Q: The target is a PaaI family thioesterase from Hyphomonas, or possibly one domain of it: MRTGMWVLDRHCNGMGFLHGGMTCSFSDSALAWAVWSVTGKMSVTLKLTMEFMDIVREGTWLEAHPEVTLVDGDMVHVTAQLIKADGGIAARADAIFRTLRRKS

The starting minibinder is: SVEIVLDKDDRLRIEIDDPGVTVEVTPRGASYEITLEKDGRTYRFTVDKDNPALFVEVRDFLMFALNPDEFENQ

Co-folded model of the target and the binder:
């Protein structure tokens, strides 16, 4: 599983910094794929907490590294680090997903 | 496995490691067009490059197309 993006001009605010909303959506997508990889189920986000740890400029490569930390019935706890090419941490995300029942 | 990458040349690349699935991304000016073929069915989705929810929209489309039984028949 690999989710990554080059931060382009259109992703940035007027100061050339990646929009926090874009960071949230990129993270939410990566977290959901991790839940899918572990459970094989579609899911919905119940809680997403973002910690913005560094400014991300245009021209930055950003990679999401999600990890499922707990599966408790249909509740799945997941964390992610967003890592820049130099290994620096741009952000952390913590989330709770609820898996959806497969139609059989 | 799934790989979703927006590269430095503004190309969205999607690879799904499943021999029964083919995914193609076609640039359409200000949009990406994503075509997924599975089980003799073709699923198509178009998303604006400027959409701040781009990765969520792409995820939702891919997960739907990979598990269409989760939704009403199309």
């Amino acid at each position: 599983m690999r989710t990554g993006m080059w931060v382009l001009d259109r992703h940035c605010n007027g100061m050339g910094f990646l929009h926090g909303g874009m960071t949230c959506s990129f993270s939410d997508s990566a977290l959901a794929w991790a839940v899918w990889s572990v459970t094989g189920k579609m899911s919905v986000t119940l809680k997403l907490t973002m910690e913005f740890m560094d400014i991300v400029r245009e021209g930055t490569w950003l990679e999401a590294h999600p990890e499922v930390t707990l599966v408790d019935g249909d509740m799945v706890h997941v964390t992610a680090q967003l890592i820049k090419a130099d290994g620096g941490i741009a952000a952390r995300a913590d989330a709770i997903f609820r898996t959806l029942r497969r139609k059989s | 496995s799934v790989e979703i990458v927006l590269d430095k040349d503004d190309r969205l690349r999607i690879e799904i490691d499943d021999p029964g699935v083919t995914v193609e991304v076609t640039p359409r000016g200000a949009s990406y067009e994503i075509t997924l073929e599975k089980d003799g069915r073709t699923y198509r989705f178009t998303v604006d490059k400027d959409n701040p929810a781009l990765f969520v929209e792409v995820r939702d489309f891919l997960m739907f197309a990979l598990n269409p039984d989760e939704f009403e028949n199309q």

A: Every structure and outcome here is a computed prediction, with no experimental test behind it.

Q: What does K49R/F55G/E70I do? The binder's Lys49 contacts the target's Arg10, and Glu70 its Arg102. Helical Phe55 rests against the target's Met5, Met22 and Phe26.

A: The modelled interface deteriorates sharply from the start, and the binder has no reliable placement. Glycine removes a large ring and can loosen a helix, but the other changes may contribute.

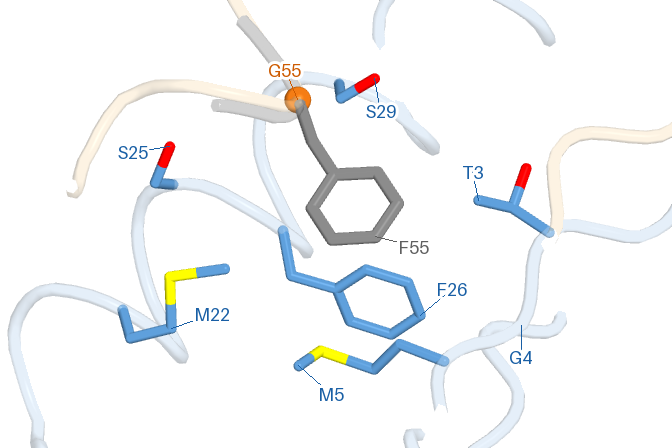
F55G near the target's Met5, Met22 and Phe26, with the old side chain gray, the new one orange and target residues blue. Here and below, any dashes link polar atoms that lie close in one sampled model; a bond that most other predictions lack is treated as absent in the text.

Q: And R59E? The binder's helical Arg59 forms a salt bridge with the target's Asp28 and lies along Ser29, Ala32 and Trp33.

A: The modelled interaction is about as strong as before. Glu59 loses the salt bridge but still meets Ala32 and Trp33, so the charge pair seems dispensable.

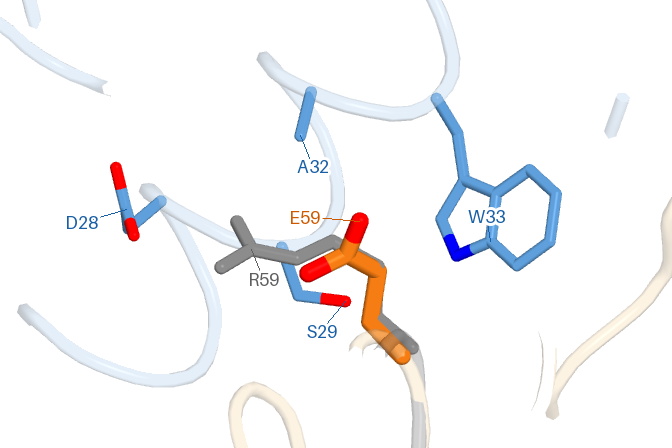
R59E with the target's Asp28, Ala32 and Trp33.

Q: What about D10V/F55Q/V56M? Besides Phe55, this replaces the binder's Asp10, salt-bridged to the target's Arg10, and Val56, which touches the target's Ser25 and Asp28.

A: This mutant is far less likely to bind, by the model, and its position is uncertain. A polar glutamine may suit Phe55's greasy site poorly, though the blame cannot be apportioned.

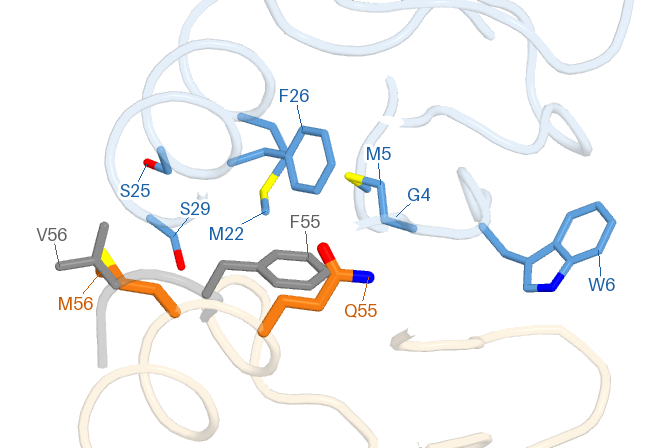
F55Q and V56M near the target's Met22, Ser25 and Phe26.

Q: The binder's helical Leu62 leans on the target's Trp33. How does L62M fare?

A: The modelled interface holds steady. Met62 keeps that contact, probably because it is similarly hydrophobic, and the binder's Leu66 now reaches the target's Trp33 and Trp36. The starting design stays ahead.

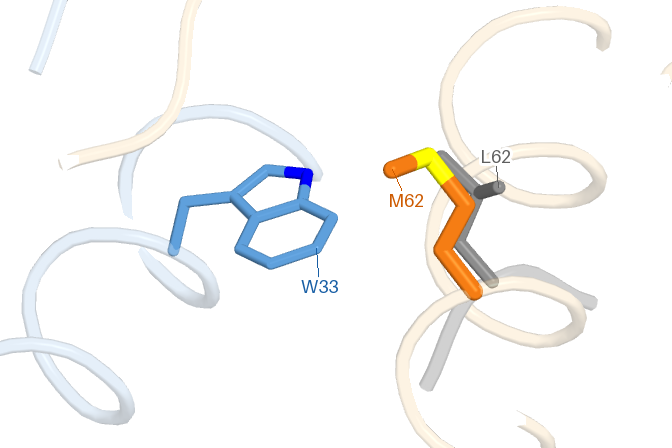
L62M beside the target's Trp33.

Q: K8A/F55V/E70Q alters Phe55 and Glu70 along with the binder's loop residue Lys8, which lies against the target's Trp6. What follows?

A: The modelled interaction gets much weaker, with no dependable binding arrangement. Valine is hydrophobic but perhaps too small for position 55, although no mutant tests that alone.

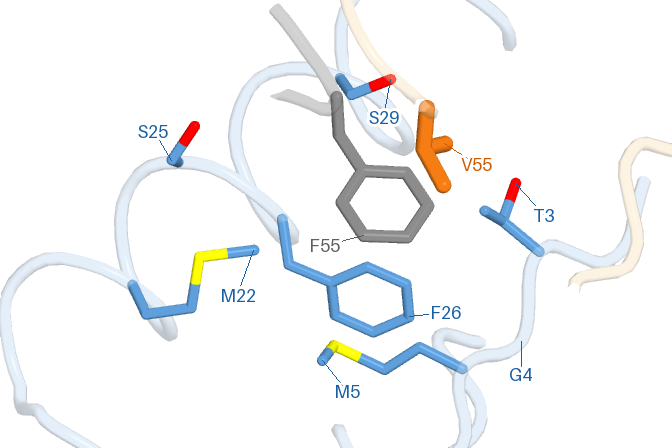
F55V near the target's Met5, Met22 and Phe26.

Q: What if Leu62, the binder's contact with the target's Trp33, changes through L62Q?

A: The modelled interface deteriorates greatly, and the binder cannot be placed with confidence. Since methionine is tolerated at a similar size, glutamine's polar amide is the likely problem.

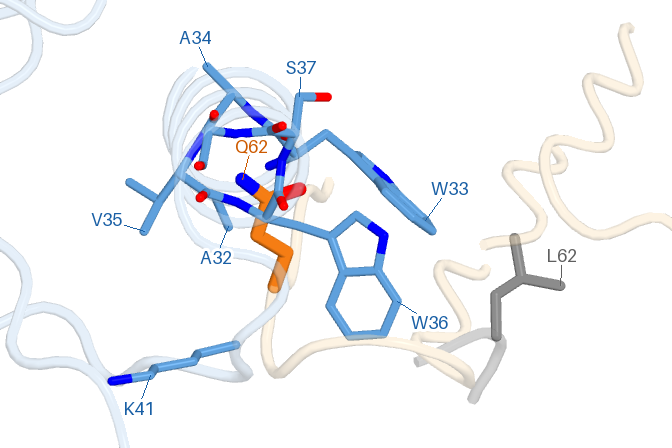
L62Q, overlaid on the earlier design's pose, near the target's Trp33 and Trp36.

Q: And M63K? The binder's helical Met63 nestles against the target's Ala32, Trp33 and Trp36.

A: It is less likely to bind, by the model. Lys63 instead touches the target's Met42 and hydrogen-bonds to the Ser43 backbone. That apparently fails to repay leaving the hydrophobic patch.

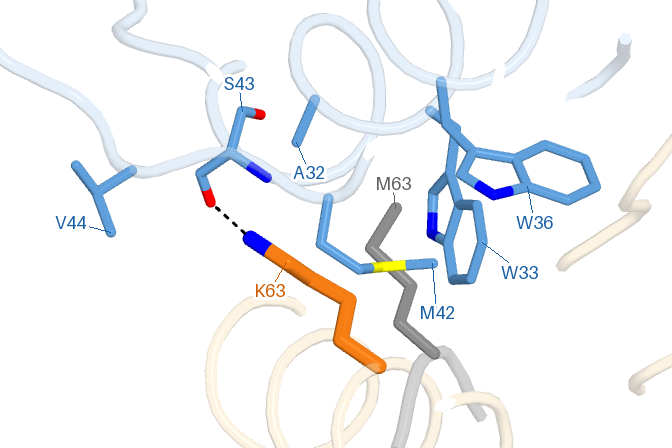
M63K with the target's Trp33, Trp36, Met42 and Ser43.

Q: How about I4H/D10M/K49E? The binder's Ile4 pairs its backbone with a target strand and touches the target's Trp33. Its Asp10 and Lys49 both contact the target's Arg10.

A: The modelled interaction gets far weaker, leaving no trustworthy pose. A more polar residue beside Trp33 and the loss of Asp10's charge are both plausible causes.

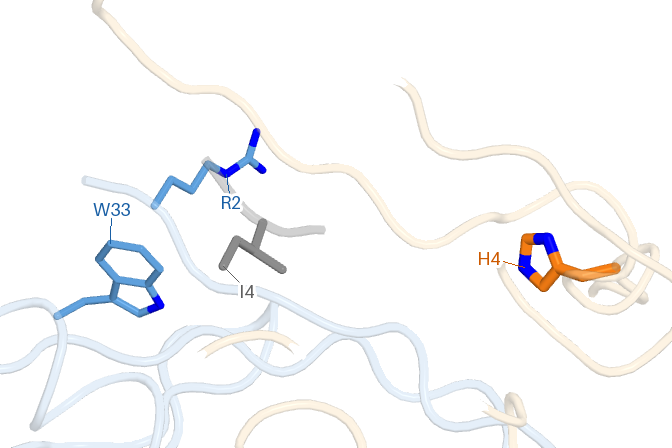
I4H, overlaid on the earlier design's pose, near the target's Arg2 and Trp33.

Q: The binder's helical Phe64 only grazes the target's Met42. What does F64Y do?

A: The modelled interface is essentially unchanged. Tyr64 makes no lasting target contact, so the added hydroxyl probably has little to act on.

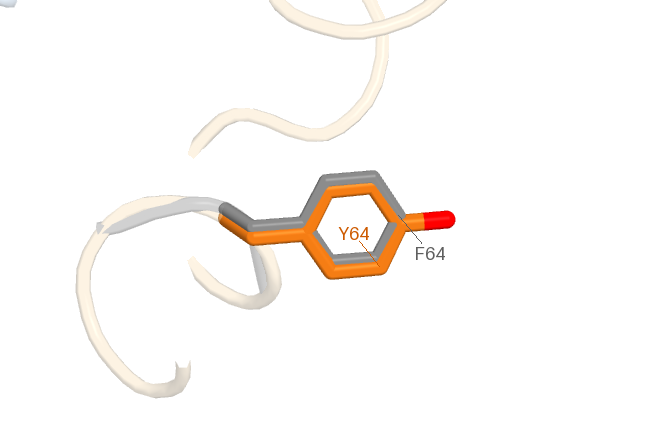
F64Y, with no target residue close enough to draw.

Q: And L6H? The binder's Leu6 forms backbone hydrogen bonds with the target's Gly4 and Trp6, and touches Met5.

A: By the model, it is about as likely to bind. His6 keeps those contacts and adds the target's Leu8, while the binder's Tyr32 loses its hydrogen bond to the target's Arg10. The preserved backbone pairing may explain the tolerance.

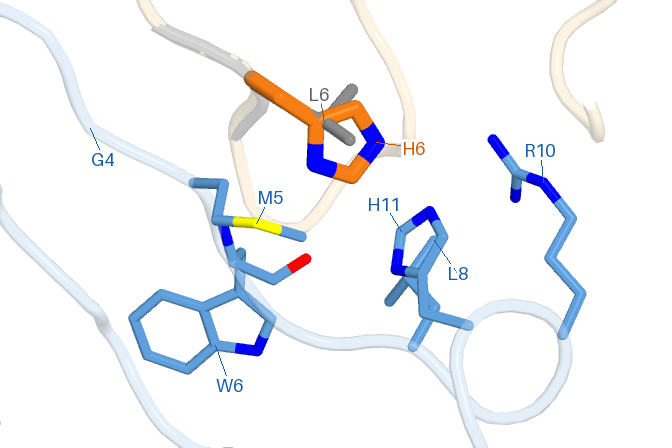
L6H with the target's Gly4, Met5, Trp6 and Leu8.

Q: What about E70M, where the binder's loop rests on the target's Arg102?

A: The modelled interaction stays level. Met70 touches Arg102 and also the target's Met42, suggesting no need for a negative charge here. The starting design remains the best design so far.

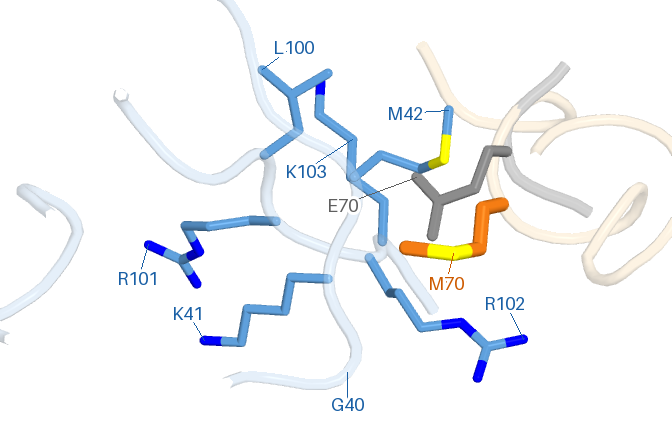
E70M near the target's Met42 and Arg102.

Q: The binder's strand residue Val5 touches the target's Trp61. What comes of V5L?

A: The modelled interface improves, making this the best design so far. Leu5 contacts the target's Arg2 and Gly4 as well as Trp61. Its longer reach seems to cover the strand better, even though the binder's Glu3 loses a salt bridge to Arg2.

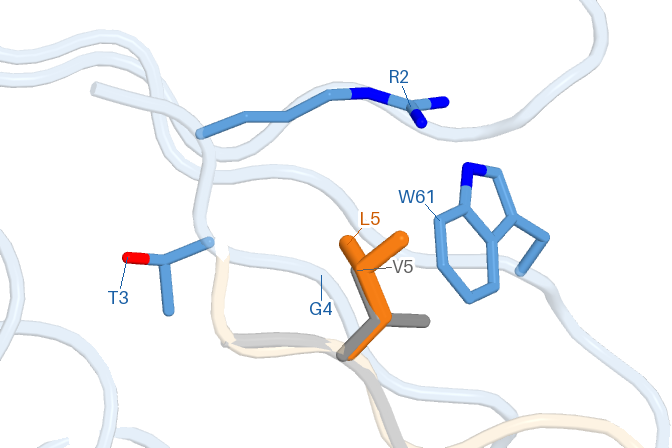
V5L with the target's Arg2, Gly4 and Trp61.

Q: With Leu5 kept, what does D69R/E70A/E72R do? In the binder's tail, Asp69 and Glu70 now just brush the target's Arg102, while Glu72 lies against Arg101 and Arg102.

A: The modelled interaction hardly shifts, so these changes are not kept. The new residues make fleeting contacts at most. Tail charge seems to matter little, despite the positive target residues nearby.

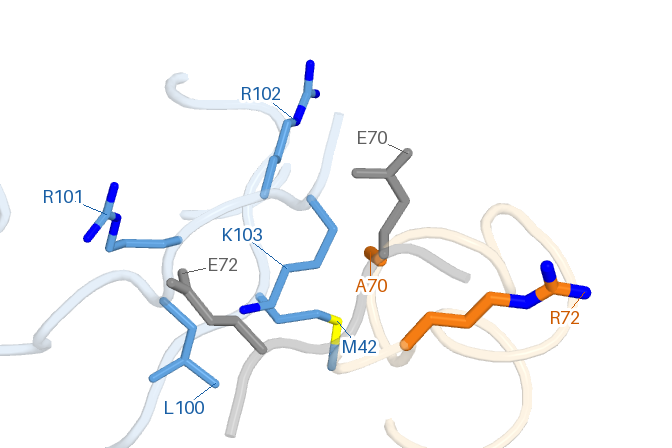
E70A and E72R near the target's Arg101, Arg102 and Lys103.

Q: And D10Q? The binder's strand residue Asp10 touches the target's Leu8 and forms a salt bridge with Arg10.

A: The modelled interaction gets weaker. Gln10 still touches Leu8 but offers Arg10 only a neutral hydrogen bond, and the binder's Tyr32 loses its own bond to that arginine. This charge pair appears to count.

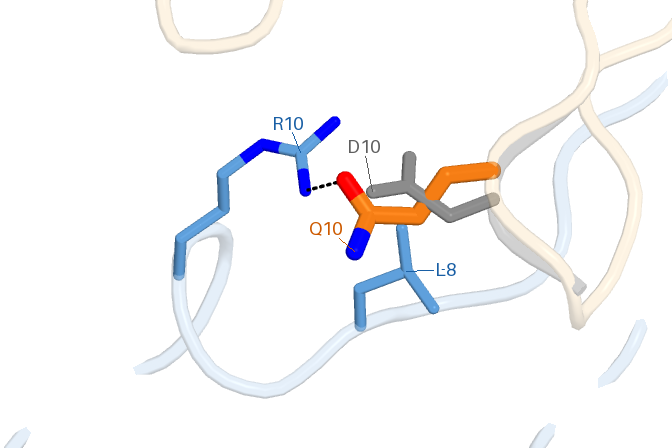
D10Q with the target's Leu8 and Arg10.

Q: What about F55W/N67M/F71Y? The binder's Phe55 now touches the target's Thr3, Met5, Met22 and Phe26. Its loop residue Asn67 meets the target's Trp36, and Phe71 meets Met42 and Leu100.

A: This mutant is more likely to bind, by the model, and becomes the best design so far. Trp55 trades the target's Met22 for Ser25, Met67 adds Lys41 and Met42, and Tyr71 adds Arg102. Broader packing probably helps, but no single change can take the credit.

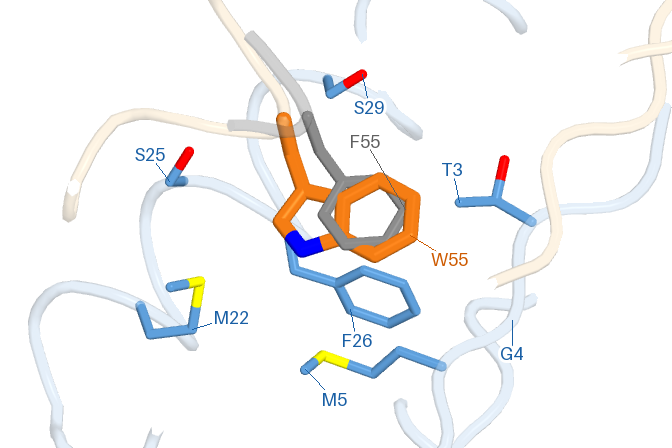
F55W with the target's Thr3, Met5, Ser25 and Phe26.

Q: In that design, the binder's helical Leu66 touches the target's Trp33. How does L66V fare?

A: The modelled interface deteriorates. Val66 has no stable target contact, presumably because it is too short to reach the ring.

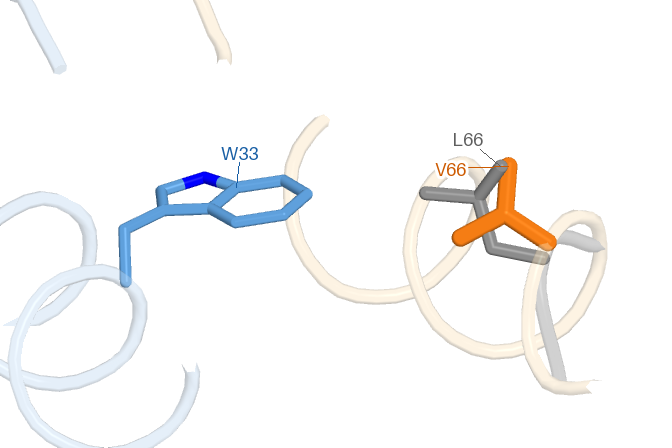
L66V near the target's Trp33.

Q: And I4V? The binder's Ile4 pairs with the backbone of the target's Arg2 and Gly4, its side chain against Trp33.

A: The modelled interaction gets weaker. Val4 keeps the pairing but loses Trp33, suggesting that isoleucine's extra carbon supplies useful reach.

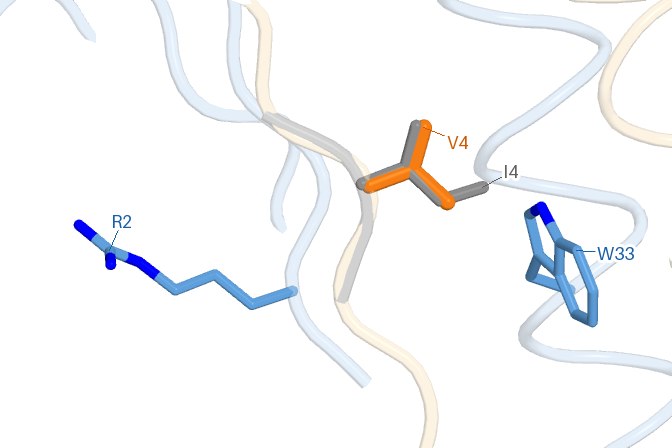
I4V near the target's Arg2 and Trp33.

Q: Which design is best overall?

A: The one carrying V5L/F55W/N67M/F71Y, whose interface is confidently predicted and greatly improved over the start: SVEILLDKDDRLRIEIDDPGVTVEVTPRGASYEITLEKDGRTYRFTVDKDNPALWVEVRDFLMFALMPDEYENQ

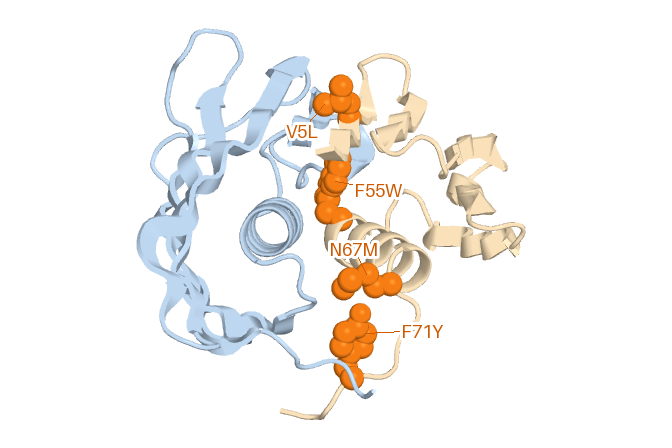
The final complex, with the target pale blue, the binder pale orange and side chains that differ from the start as orange spheres.

Q: What does this target want from a binder?

A: The predictions favor a strand paired with the target's Arg2 to Trp6, and a helix presenting hydrophobic side chains. Around the target's Trp33 and Trp36, they favor binder Ile4, leucine or methionine at 62, Met63 and Leu66. They also favor binder Leu5 against the target's Trp61, and Asp10 opposite the target's Arg10.

A large aromatic at binder position 55, with Met67 and Tyr71 near the target's Met42, looks favorable, though that evidence comes from combined changes. Binder positions 6, 59 and 64 and the acidic tail tolerate the changes tried. The predictions argue against shortening 4 or 66, putting polar or charged residues at 62 or 63, neutralizing Asp10 and, less certainly, removing the ring at 55.